# Side-chain swaps in a nanobody modelled against a Nocardia TY-Chap domain

This site asks a binder to cover nonpolar surface set among many charges. A tryptophan lies in an acidic helical stretch, aspartate-rich loops are nearby, and a set of strands mixes greasy and polar side chains. Contact with such a surface has to repay the cost of stripping water from its polar groups.

The target is a TY-Chap N-terminal domain-containing protein from Nocardia, possibly just one domain of it: MTDWDQFAEGLAQHLATLPTGAVVKIIESDESAEVPRYAQFLQSDTKLFAEVVGDDWLDEDKGAGEAGERLLAEAGWHQPDDAHSGNWWFDSAWPIDSAAYQRLASMVVTGLRDALRVTDLADFYYEAWNGNAGNRKLDLPLLGIPPLD

The starting binder is a 126-residue nanobody (VHH): DVQLVESGGGLVQAGGSLRVSCAASGRIDSDYFIGWFRQAPGKEREFVAAIHWVARLTYYADSVKGRFTISRDSAKNTVYLQMNSLKPEDTAVYYCAAIRKQPFGVDLSPDNVAYWGQGTQVTVSS

The two are predicted to dock like this:
Amino acid sequence: MTDWDQFAEGLAQHLATLPTGAVVKIIESDESAEVPRYAQFLQSDTKLFAEVVGDDWLDEDKGAGEAGERLLAEAGWHQPDDAHSGNWWFDSAWPIDSAAYQRLASMVVTGLRDALRVTDLADFYYEAWNGNAGNRKLDLPLLGIPPLD
Amino acid sequence: DVQLVESGGGLVQAGGSLRVSCAASGRIDSDYFIGWFRQAPGKEREFVAAIHWVARLTYYADSVKGRFTISRDSAKNTVYLQMNSLKPEDTAVYYCAAIRKQPFGVDLSPDNVAYWGQGTQVTVSS
């Protein structure tokens, strides 16, 4: 089941337990698009970096557009820039409390579901690994979407 | 695999202009920037400019900003570097490069280059 509420809850729980060096990507499986819609995270020693794909990467009909950009900004995402590869971004202090992780997960749902207009997570998958541990894969079963095999 | 072939180098007077081209063979996708590094004798290769193959993202080294312009023609699988206001210090072998995009951050160092061209000489006489 790919319920957005279940996804947000699972994401918040997994983000709270990421080891330093963890990278997480949440990616639409869309063979028709050169760049799929996605969100991604990097856990460093001191911060959790989060991004949602910017319109410069996406086909025009897949982008947030003016209305979606307003939603992303209102949810708390910073405007895309070159330092973030044209993505919407948010740097969270680390450690933070469970309410802050829930807020970040909600920002991701707003970005994917509302701004980018993803209707269903059924076609999404995740990739997760620890770059500080030889790129060992991380298992995120609470997301309710499959890993990339 | 991606193969990169440079062309358009040559000798030019200081203050002049030159355009170099990089023709890519194979499939280029969103995993790559295509760009240019240069190497003067006795120096390390240094980043010059890059453009993302899909996104409208360009990057320039501070030393060339305002003088060089990178562009692409996706129909021809070709990236161009227009070099204006050339200085003797721009003399180098210019290498086309396919630079793998990192998941986070922008790191256009030689360590992230997956494929190099053979290089084309640019000589700027005073």

Residues are numbered sequentially along each chain, without an antibody numbering scheme. All structures are computed, and every effect comes from comparing modelled interfaces rather than from measurement. Each round makes one swap in the baseline, the best design up to that point.

## 1. S30R

Ser30, in the binder's CDR1, only grazes the target's Glu34, Val35 and Trp57. Replacing it with arginine is predicted to be neutral, and the baseline stays. Arg30 hydrogen-bonds to the Glu34 backbone and rests on Val35, but these gains may only offset the cost of ordering a flexible side chain.

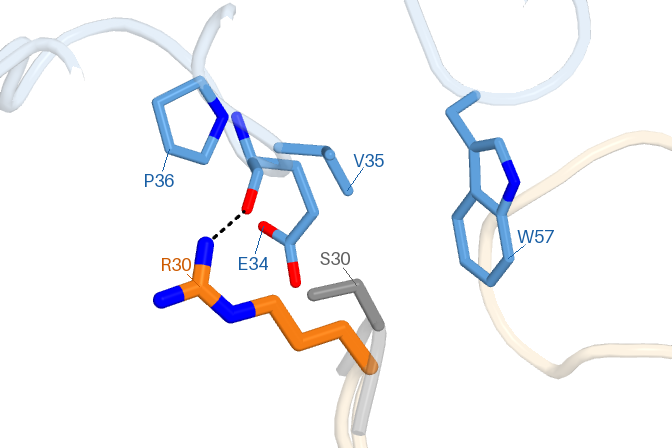
S30R near target Glu34, Val35, Pro36 and Trp57, with the old side chain gray, the new one orange and target residues blue, as in all close-ups. These views use one predicted model apiece and draw its polar contacts as dashes; the description keeps to bonds found in a majority of the models.

## 2. F104Y

Phe104, in CDR3, lies against the target's strand residues Gln40, Phe41, Leu42, Phe49 and Glu51. The tyrosine variant underperforms in silico. It has no reliable placement on the target, so its contacts are unknown. The added hydroxyl may lack room or a hydrogen-bond partner there.

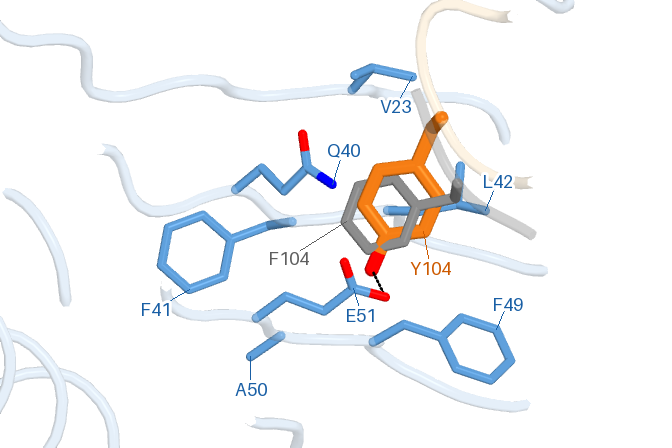
F104Y with target Gln40, Phe41, Leu42, Phe49 and Glu51.

## 3. L57A

The binder's Leu57, in CDR2, touches the target's Trp57 and Ser85. With alanine in its place, computed binding goes down, and the complex becomes uncertain. A methyl group probably cannot reach the surface that leucine covers.

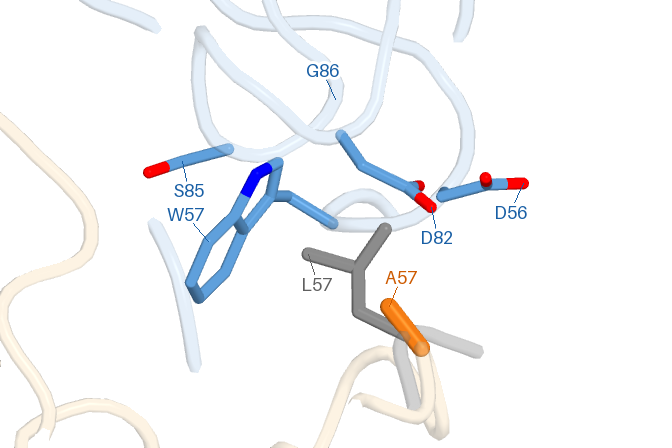
L57A, laid onto the earlier design's pose, with target Asp56, Trp57 and Ser85.

## 4. Y59F

Tyr59, in CDR2, leans on the target's Asp82 and hydrogen-bonds to its backbone. Phenylalanine is superior by the score, and Y59F enters the baseline. The ring keeps its Asp82 contact without that bond. Elsewhere, binder Arg56 gains a hydrogen bond to the target's Leu58 backbone, while binder Lys101 comes near the like-charged target Lys25. Losing the hydroxyl may let the binder settle more favorably overall.

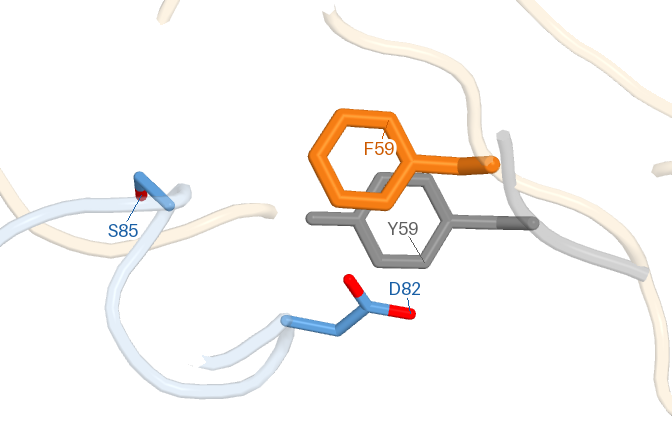
Y59F beside target Asp82 and Ser85.

## 5. F59W

The new Phe59, resting on target Asp82, is enlarged to tryptophan. This variant is expected to be a much weaker binder, and its position on the target is poorly defined. The double ring is plausibly too large for a spot that accommodates a single one.

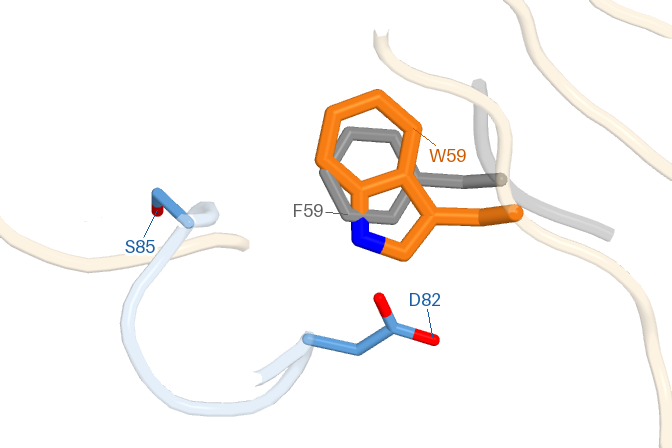
F59W beside target Asp82 and Ser85.

## 6. F33V

Phe33, in CDR1, makes only marginal contact with the target's Trp57. Valine here is predicted to be strongly deleterious, leaving no dependable model of the complex. So slight a contact hardly explains the loss; the ring may instead support the binder's own loops.

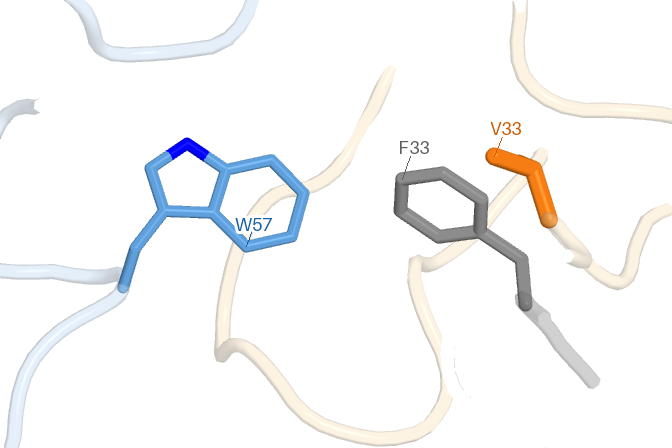
F33V near target Trp57.

## 7. H52V

His52, in CDR2, sits against the target's Trp57. Computed binding drops sharply with valine, and no clear binding mode emerges. A flat imidazole probably meets the indole in a way that a short, branched side chain cannot.

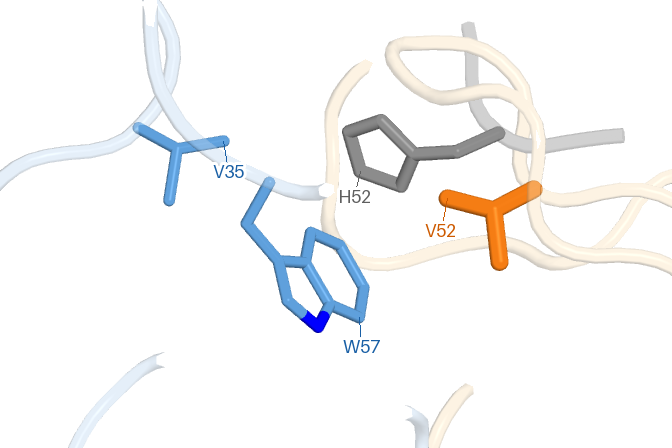
H52V with target Val35 and Trp57.

## 8. F33G

This swap removes the whole side chain of Phe33, which just brushes target Trp57. The glycine variant is far inferior by the score and cannot be placed with confidence. As with valine, lost loop support is a possible cause, and glycine adds backbone flexibility as well.

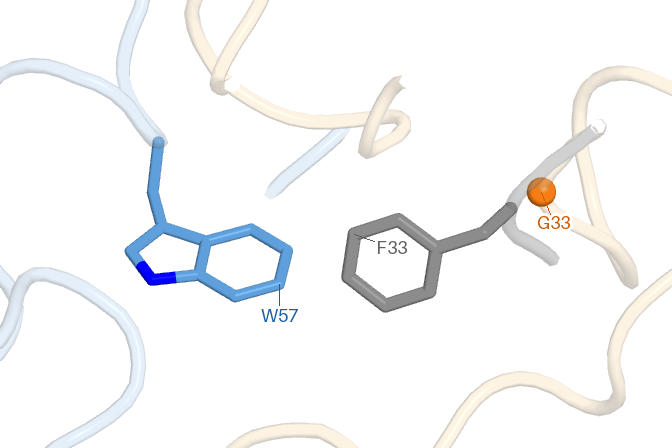
F33G, laid onto the earlier design's pose, near target Trp57.

## 9. F104T

Threonine replaces Phe104, the ring that spans target Gln40, Phe41, Leu42, Phe49 and Glu51. The variant underperforms badly in silico, with an unresolved position on the target. A small polar side chain would presumably leave much of this strand surface uncovered.

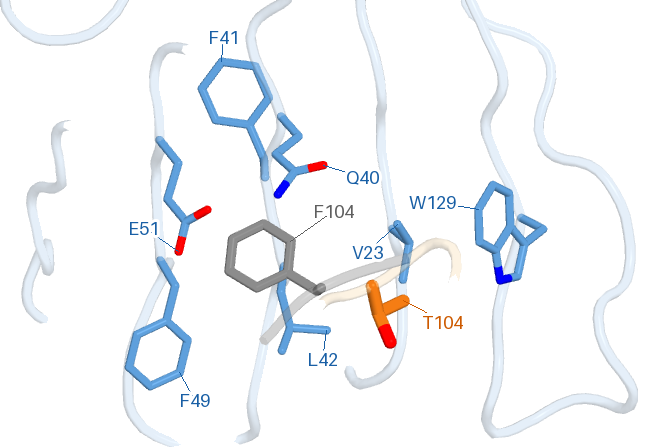
F104T, laid onto the earlier design's pose, with target Gln40, Phe41, Leu42, Phe49 and Glu51.

## 10. L57K

Binder Leu57, which in this baseline contacts target Asp56 and Trp57, becomes lysine. The swap is predicted to be highly deleterious, and the modelled complex is unreliable. Despite the nearby aspartate, the position seems to need nonpolar bulk, which neither alanine nor a flexible, charged chain adequately supplies.

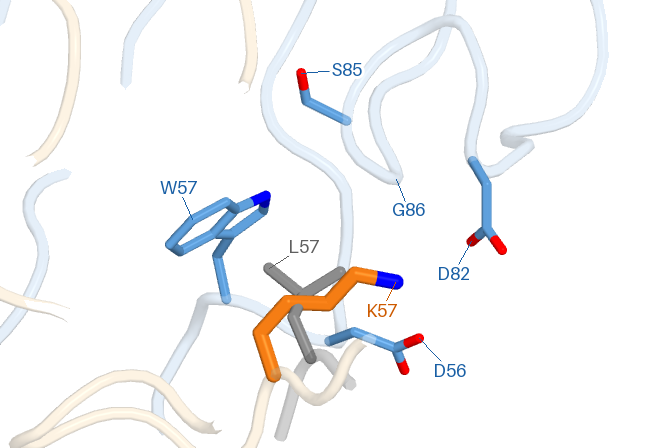
L57K with target Asp56, Trp57, Asp82 and Ser85.

## 11. S30W

Ser30, lightly touching target Glu34 and Val35, is exchanged for tryptophan. Computed binding goes down steeply, and the binder's placement is in doubt. Since arginine was tolerated, the trouble may be rigid bulk, which cannot bend away from its neighbors.

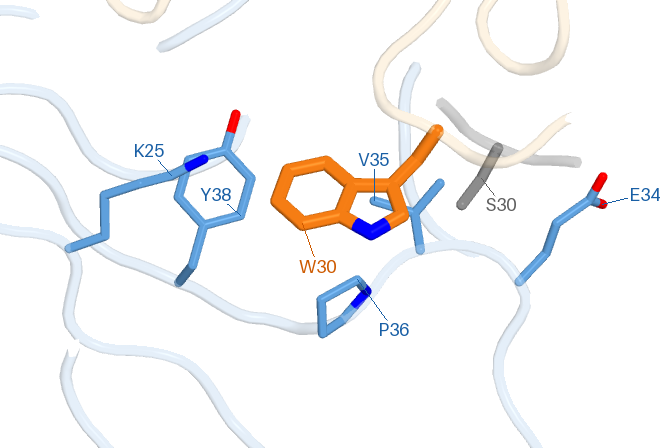
S30W near target Glu34, Val35, Pro36 and Tyr38.

## 12. P103L

Pro103, in CDR3, rests on the target's Trp129 in the current baseline. The leucine variant outperforms it in silico, so P103L is carried forward. Leu103 touches both Trp129 and Lys25, and its backbone hydrogen-bonds to Gln40, as proline's did in the starting design. Binder Lys101 is no longer close to Lys25, although Phe104 loses contact with target Phe49. Wider nonpolar coverage and less charge repulsion may both contribute.

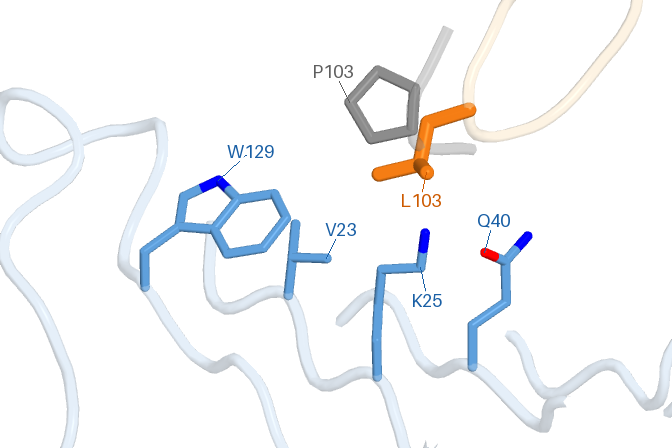
P103L with target Val23, Lys25, Gln40 and Trp129.

## 13. F104D

Phe104, now against target Gln40, Phe41, Leu42 and Glu51, is changed to aspartate. The result is expected to be a far weaker binder, and it yields no trustworthy complex. The swap likely both forfeits ring packing and brings a negative charge near Glu51. All three replacements so far suggest a preference for a large, wholly nonpolar side chain.

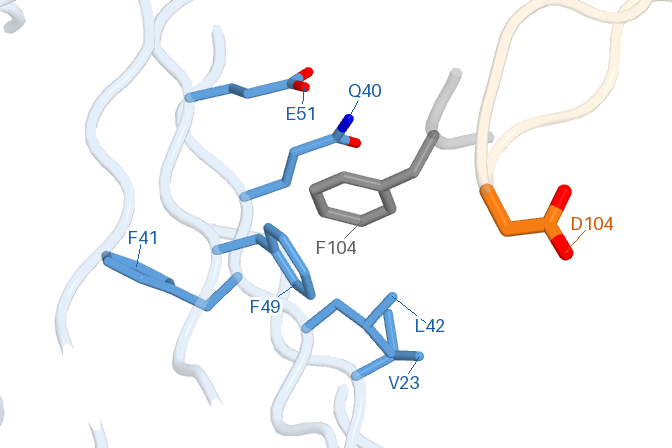
F104D, laid onto the earlier design's pose, with target Gln40, Phe41, Leu42 and Glu51.

## 14. L103I

Leu103 contacts target Lys25 and Trp129, with a backbone hydrogen bond to Gln40. Its isomer isoleucine leaves computed binding about the same, and leucine is retained. Ile103 keeps the Gln40 bond and the Trp129 contact but misses Lys25, while Phe104 regains target Phe49. These small changes may cancel.

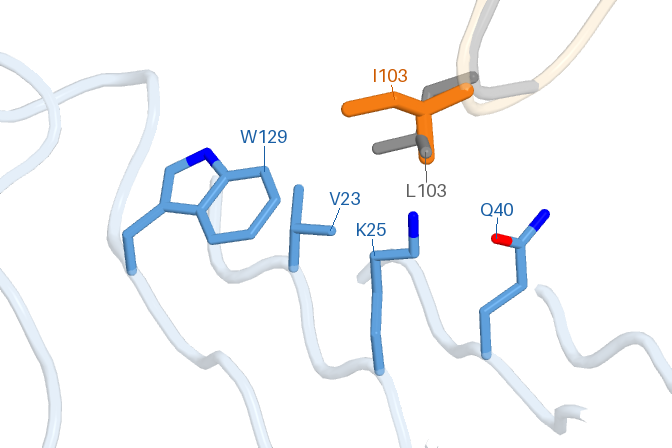
L103I with target Val23, Lys25, Gln40 and Trp129.

## 15. F33N

In the present baseline, Phe33 lies directly against target Trp57. Asparagine proves markedly inferior by the score, and the binding geometry is left undetermined. Like valine and glycine, it lacks the large ring, which may both brace the loops and help enclose the tryptophan.

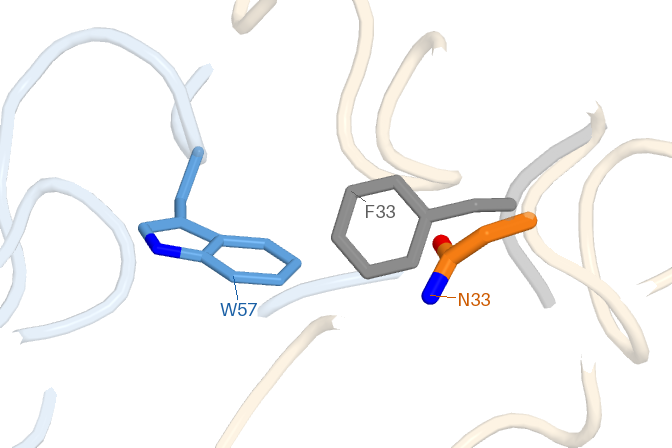
F33N, laid onto the earlier design's pose, near target Trp57.

## 16. L57A

Alanine is tried again at binder Leu57, which now touches target Asp56, Trp57 and Ser85. This time the variant is predicted to be severely deleterious, again without a well-defined complex. The drop exceeds that of round 3, perhaps because the improved baseline has more to lose.

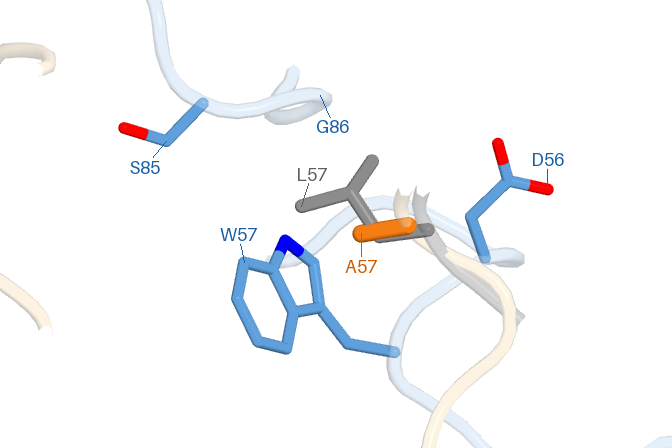
L57A with target Asp56, Trp57, Ser85 and Gly86.

## 17. L108F

Leu108, in CDR3, has no consistent contact with the target. With phenylalanine, computed binding goes up, and L108F joins the baseline. Phe108 makes no lasting target contact either, so the interface does not explain the gain. The larger ring might steady CDR3 against the nanobody's body.

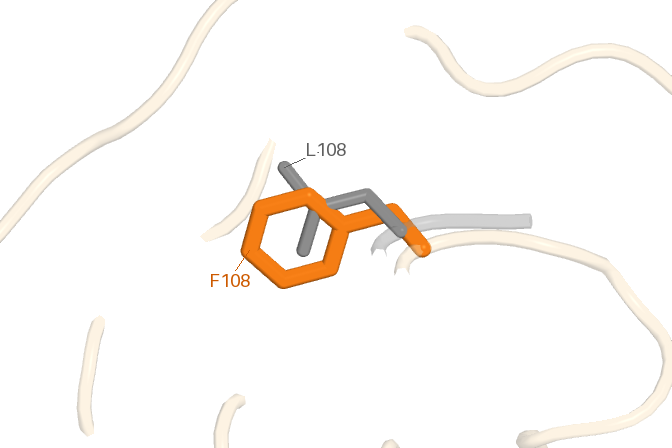
L108F, with no target residue close enough to be drawn.

## 18. R56K

Arg56, in CDR2, hydrogen-bonds to the backbones of target Asp55 and Leu58, and its own backbone bonds to that of target Asp56. Lysine underperforms in silico, so arginine stays. Only the backbone-to-backbone bond survives. Because the charge is unchanged, the loss probably reflects the reach and multiple hydrogen-bond donors of arginine's guanidinium group.

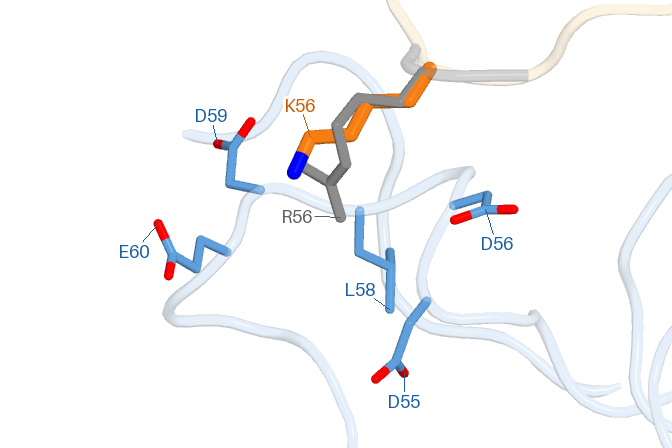
R56K with target Asp55, Asp56, Leu58, Asp59 and Glu60.

## What the predictions favor

The best design overall combines Y59F + P103L + L108F. It is far superior to the starting nanobody by the score, though its modelled interface is only moderately certain.

Its sequence is: DVQLVESGGGLVQAGGSLRVSCAASGRIDSDYFIGWFRQAPGKEREFVAAIHWVARLTFYADSVKGRFTISRDSAKNTVYLQMNSLKPEDTAVYYCAAIRKQLFGVDFSPDNVAYWGQGTQVTVSS

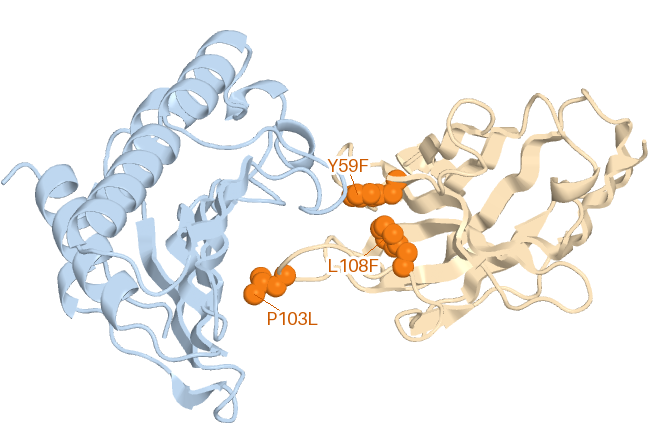
The final complex, with the target pale blue, the binder pale orange and side chains that differ from the start as orange spheres.

The predictions favor a binder that covers two main patches. Around the target's Trp57 gather the binder's His52, Ala55, Leu57 and Lys101, with Phe33 alongside. The swaps support a flat ring at 52, leucine's nonpolar bulk at 57 and an aromatic ring at 33. On the target's strands, phenylalanine is preferred at binder position 104, while leucine or isoleucine at 103 covers Trp129 and keeps a backbone bond to Gln40.

Around these patches, arginine at binder position 56 suits the backbone of the acidic stretch, and phenylalanine at 59 suits the loop bearing target Asp82 and Ser85. Phenylalanine at 108 is also favored, apparently indirectly.

The changes to avoid are smaller side chains at 33, 52, 57 and 104, lysine at 56 or 57, a hydroxyl or carboxylate at 104, and tryptophan at 30 or 59. Although the site is acidic, neither swap that adds positive charge improves predicted binding, and well-fitted nonpolar side chains appear to matter more.